The starting design was a 63-residue minibinder that laid three helices and a connecting loop against the phage head closure protein from Paracoccus, or possibly one domain of it.

Target: MIRSGDLSKLVVFLAPFKETDANGKRIQRYEQRFSDWAHVRPLRGGEAVMQSRLASKGPAIVTIIFSAEGFQITSEWRVDIDGRVYDLKEDPREAQGGAVLEMLVERVG

Starting design: MSLFEKLLKEIEKYYLKEGFSEEEIDRSTGKLREKIKNGEATKEEKKAVIKAYQAYLKALENQ

In silico complex, binder last:
Amino acid sequence: MIRSGDLSKLVVFLAPFKETDANGKRIQRYEQRFSDWAHVRPLRGGEAVMQSRLASKGPAIVTIIFSAEGFQITSEWRVDIDGRVYDLKEDPREAQGGAVLEMLVERVG
Amino acid sequence: MSLFEKLLKEIEKYYLKEGFSEEEIDRSTGKLREKIKNGEATKEEKKAVIKAYQAYLKALENQ
């Protein structure tokens, strides 16, 4: 259960958008949409294996308090935690009676 | 007080009971509360309030 003081890490939420590169190719880029204080729980052992096929990708659960900005997050978004970029693996889910949004993330690359 | 203001206040009281501080809650919902009060909340922002309220009601049902 997440409580006061557990939201100790500032996470940058990156929303996707499409643009055209110099060669005319459509590519997906990411822009910072908002930042929020979050709890970041690294997944370990068997939990990491069950939640991620590539445990070396540093799977983790990111949790924030409900917000209008947070409700816009989808599995196409990325997050930046401590200068490292992560993909979301699923849409955020509600937990703790809707007080928080939880999302599974995995390091890009 | 509008319906959405009443719903959001009830949700925020619940978040206090869940162990979050007033400061943490205000950082997350304070701007939305202001927009609702001023009639500036978008459809999507109002939908977010409804979804949060539904999750809260579901949590109460399981107690």

The binder's loop residue Phe20 sat among the target's Ile2, Arg3, Leu7, Ile65 and Val100, while binder Tyr15 lay across Ile65, Phe66, Gly98 and Ala99 and hydrogen-bonded to the Gly98 backbone. The second helix reached target Ser4, Trp37, Ile65 and Phe66, and the third covered Phe66, Phe71 and Gly97. All structures and binding effects here were computed, and however reasonable they seem, none was measured.

The first mutant, Lys13Ala with Ala52Val, was expected to reduce affinity sharply. It had no reliable binding pose. Binder Lys13 had made no lasting contact, whereas Ala52 rested against target Phe66. A branched valine may have crowded that ring, but the changes were not tested apart.

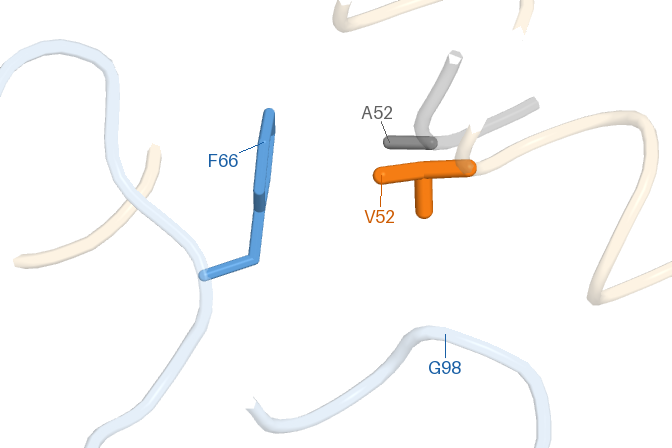
Ala52Val beside target Phe66 and Gly98, with the old side chain gray, the new one orange and target residues blue. These views use one predicted model apiece and draw its polar contacts as dashes; only those that persist from model to model count as bonds in the text.

Lys51Tyr was expected to enhance affinity. On the binder's third helix, lysine had lain against target Phe71 alone. Tyrosine kept that contact, added Phe66 and Glu94, and hydrogen-bonded to Glu94. Its ring plausibly suited the aromatic patch while its hydroxyl served the acidic edge. This mutant became the incumbent, the design against which later ones were judged.

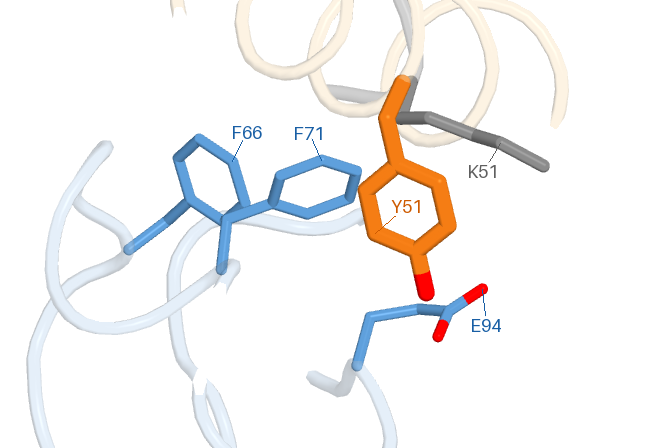
Lys51Tyr with target Phe66, Phe71 and Glu94.

Pairing Tyr14Phe with Leu32Val was expected to reduce affinity greatly, and left no dependable pose. Binder Tyr14 had rested on target Gly97, and Leu32 by then only grazed Ala68. Shortening the leucine might have loosened the binder's own helical packing, though the contacts could not assign blame.

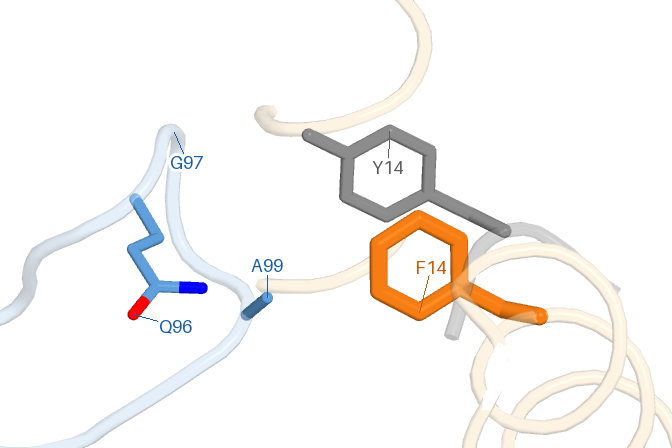
Tyr14Phe near target Gln96, Gly97 and Ala99.

Tyr14Phe together with Glu44Asn was expected to enhance affinity, and both changes entered the incumbent. Phenylalanine lay on target Gly97 as tyrosine had, and binder residue 44 skimmed Phe71 and Gln72 before and after. Binder Glu18 gained contact with Ala99, while Tyr15 lost its packing against Gly98. These shifts did not explain the gain or credit either change, but they showed that position 14 could do without its hydroxyl, casting suspicion on Leu32Val in the previous mutant.

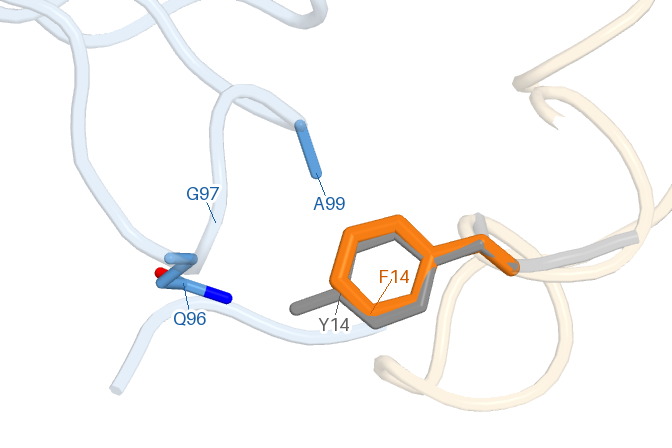
Tyr14Phe alongside target Gln96, Gly97 and Ala99.

A large reduction in affinity was expected from Phe20Trp. Phenylalanine had nestled among target Ile2, Arg3, Leu7, Ile65 and Val100, and with tryptophan no convincing pose emerged. The larger ring system was probably too bulky for this mostly nonpolar pocket.

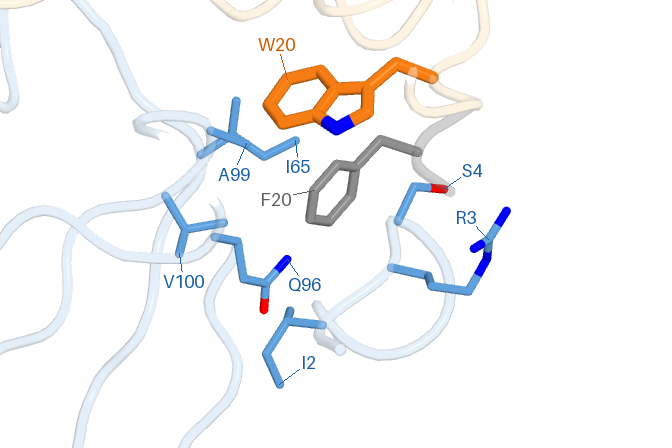
Phe20Trp amid target Ile2, Arg3, Ser4, Ile65, Gln96, Ala99 and Val100.

Tyr15Phe combined with the reversion Tyr51Lys was expected to reduce affinity steeply. The complex could not be placed with confidence. One change removed the hydroxyl from the binder residue that hydrogen-bonded to target Gly98, and the other removed the ring spanning Phe66, Phe71 and Glu94. Either could have contributed.

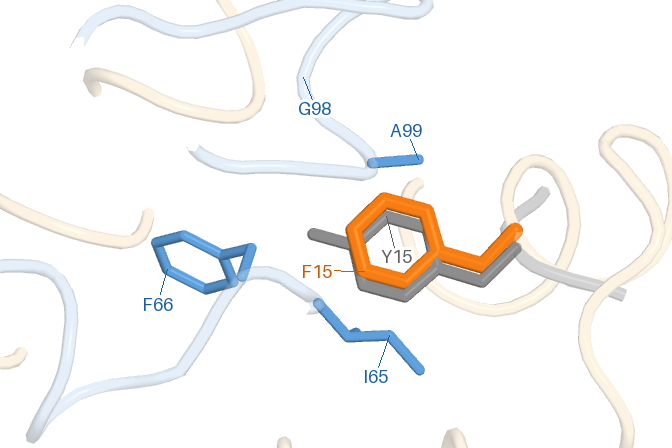
Tyr15Phe with target Ile65, Phe66, Gly98 and Ala99.

On its own, Tyr15Phe was also expected to reduce affinity by a wide margin. The ring still met target Ile65 and Ala99 and even picked up Phe66 and Gly98, but the hydrogen bond to the Gly98 backbone vanished, and binder Tyr51 lost touch with Phe66. Added nonpolar contact apparently could not replace a bond that helped fix the first helix against the target's loop.

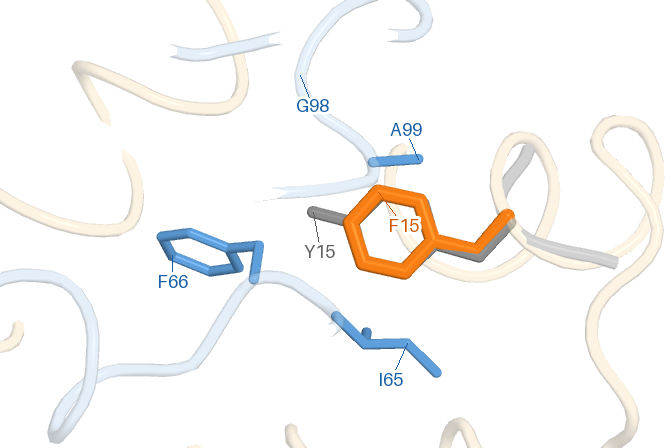
Tyr15Phe against target Ile65, Phe66, Gly98 and Ala99.

Glu18Asp with Ala59Ile brought a large expected drop in affinity, and no trustworthy pose. Binder Glu18 had touched target Ala99, and Ala59 had sat against Gly97. Aspartate may have fallen short, or isoleucine may have pushed the third helix off the target backbone; the pair left this unresolved.

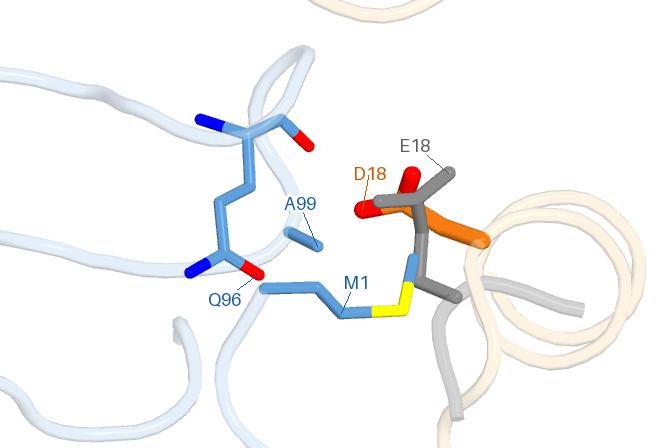
Glu18Asp near target Met1, Gln96 and Ala99.

Tyr15Pro was expected to reduce affinity severely. No credible pose remained. Proline could supply neither the ring that covered target Ile65 and Ala99 nor the hydrogen bond to Gly98, and it probably distorted the binder's first helix as well.

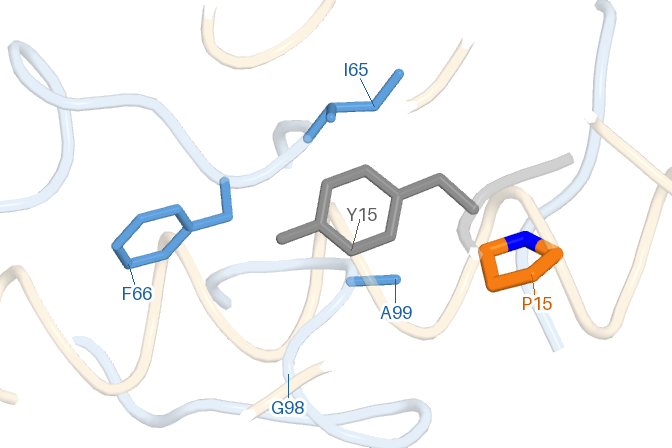
Tyr15Pro, laid onto the earlier design's pose, with target Ile65, Phe66, Gly98 and Ala99.

Affinity was expected to fall substantially with Arg27His and Ser28Ala, both on the binder's second helix. Arginine had lain against target Trp37, whereas histidine merely brushed Asp36. Alanine kept serine's contact with Ile65, and binder Glu24 lost its hydrogen bond to the Gly5 backbone. Losing a long cationic side chain beside an indole and a carboxylate seemed the likelier cause, though it was not isolated.

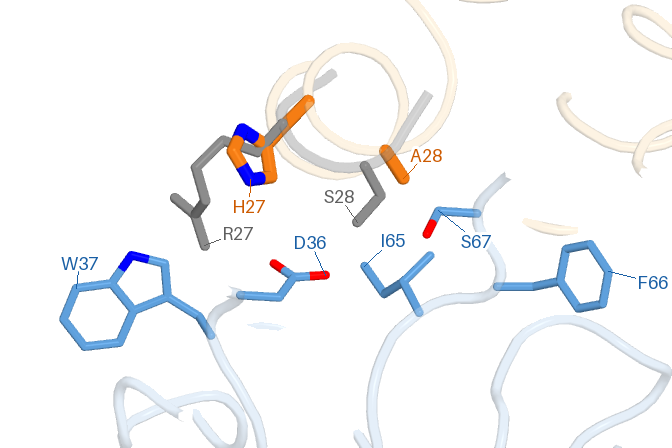
Ser28Ala and Arg27His with target Asp36, Trp37, Ile65, Phe66 and Ser67.

Shortening an acid on the same helix, Glu24Asp, was expected to enhance affinity. Aspartate kept the hydrogen bond to target Ser4 but gave up packing on it and bonding to the Gly5 backbone. Meanwhile, binder Ser21 gained a backbone hydrogen bond with Ser4, Phe20 reached Ala99 and Tyr15 regained packing on Gly98, although Glu18 left Ala99. The shorter side chain perhaps let the binder's loop settle closer. The change was carried into the incumbent.

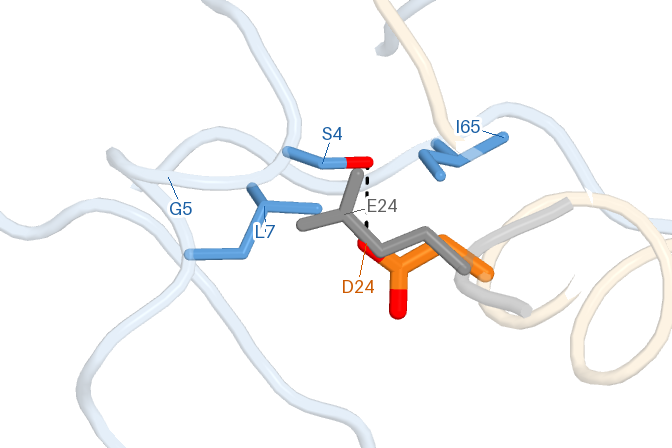
Glu24Asp with target Ser4, Gly5, Leu7 and Ile65.

For Ile25Phe, the expectation was much reduced affinity. Binder Ile25 had scarcely reached target Ile65, so lost contact hardly explained why the mutant had no reliable pose. The ring may instead have disturbed packing within the binder.

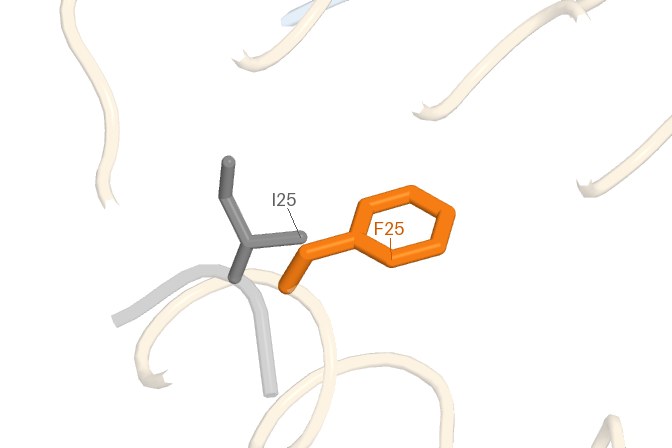
Ile25Phe, with no target residue close enough to be drawn.

Ala59Ser was expected to leave affinity essentially unchanged. Alanine had rested on target Gly97, and serine touched it only lightly, suggesting that this contact near the binder's end mattered little. The incumbent kept alanine.

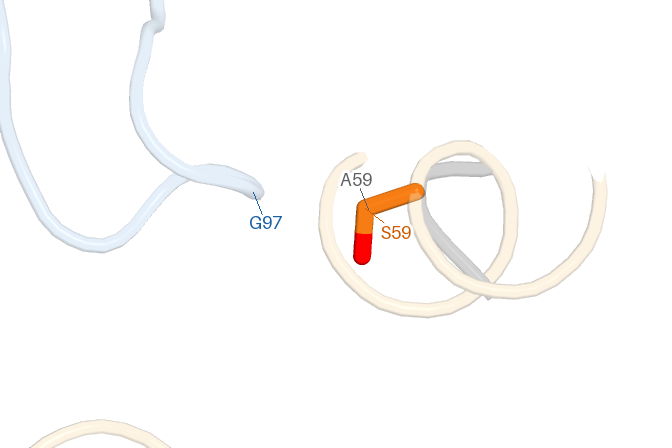
Ala59Ser beside target Gly97.

Little difference in affinity was expected from Ala55Val. Alanine had just skirted target Glu94, Gly97 and Gly98, and valine made firmer contact with Glu94 and Gly98. Binder Glu18 regained Ala99, but Tyr15 lost packing on Phe66 and Gly98, and Lys47 left Phe71. Gains and losses seemed to cancel, and valine was not adopted.

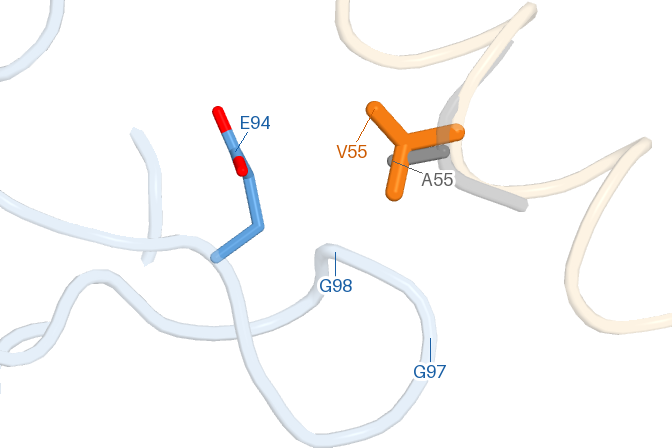
Ala55Val with target Glu94, Gly97 and Gly98.

Phe20Val with Ala59Ser was expected to reduce affinity drastically, and yielded no dependable pose. Since Ala59Ser alone had been neutral, Phe20Val was the probable cause. Valine was presumably too small to span target Ile2, Arg3, Leu7, Ile65, Ala99 and Val100. Together with the tryptophan mutant, this suggested a pocket closely sized for phenylalanine.

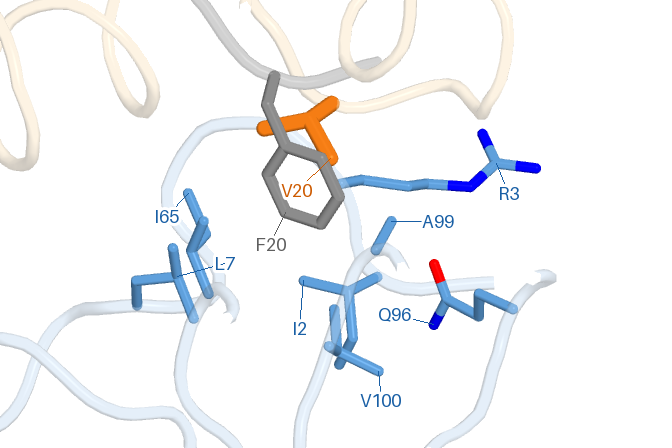
Phe20Val among target Ile2, Arg3, Leu7, Ile65, Gln96, Ala99 and Val100.

Phe14Gln was expected to reduce affinity, though less severely. The ring had covered target Gln96 and Gly97, while glutamine only grazed Gly97. Binder Glu18 gained contact with Gln96 and Ala99, but Tyr56 lost its backbone hydrogen bond to Gly97. A flat ring, whether tyrosine or phenylalanine, seemed to steady this target loop better than a flexible amide.

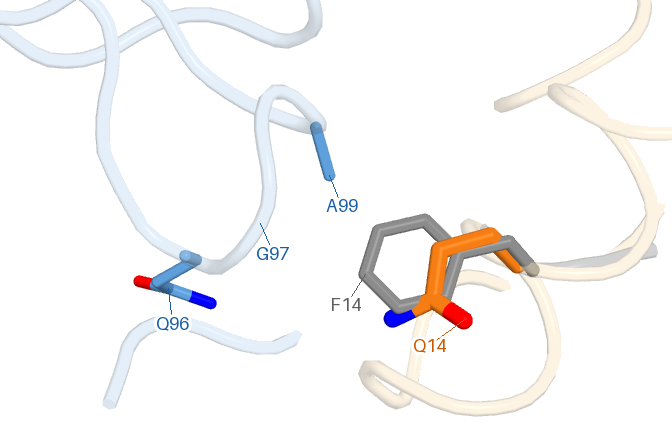
Phe14Gln near target Gln96, Gly97 and Ala99.

The best design overall carried Tyr14Phe, Glu24Asp, Glu44Asn and Lys51Tyr. It had a confidently modelled interface and was expected to bind far more strongly than the start.

Final design: MSLFEKLLKEIEKFYLKEGFSEEDIDRSTGKLREKIKNGEATKNEKKAVIYAYQAYLKALENQ

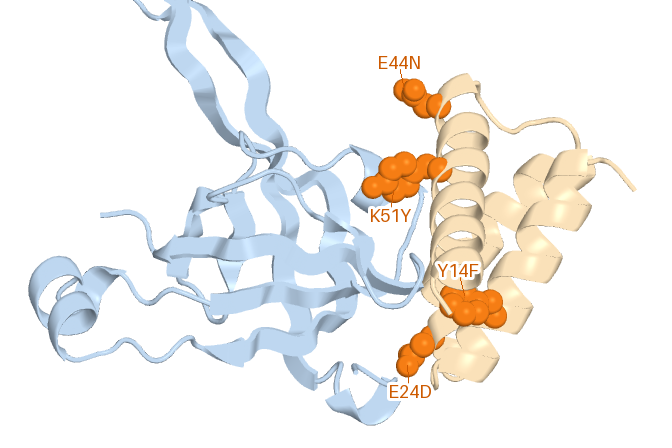
The whole final complex, with the target pale blue, the binder pale orange and side chains differing from the start as orange spheres.

For this target, the predictions favored an interface carried by aromatic binder residues. Position 20 called for phenylalanine in the pocket around target Ile2, Leu7, Ile65 and Val100, and position 15 for tyrosine, able to bond to the Gly98 backbone. Tyrosine at 51 suited Phe66, Phe71 and Glu94, and a ring at 14 suited Gln96 and Gly97. Around these, the models favored a short acid at 24 beside target Ser4 and, less certainly, arginine at 27, which in the final complex lay on Trp37 and formed a salt bridge with Asp36. Binder positions 55 and 59 tolerated valine and serine, respectively, without benefit.

The predictions argued against resizing Phe20, removing the Tyr15 hydroxyl, putting proline at 15, replacing the ring at 14 with glutamine, or placing phenylalanine at 25. Valine at 32 or 52, aspartate at 18 and isoleucine at 59 also warranted caution, although each appeared only alongside another change.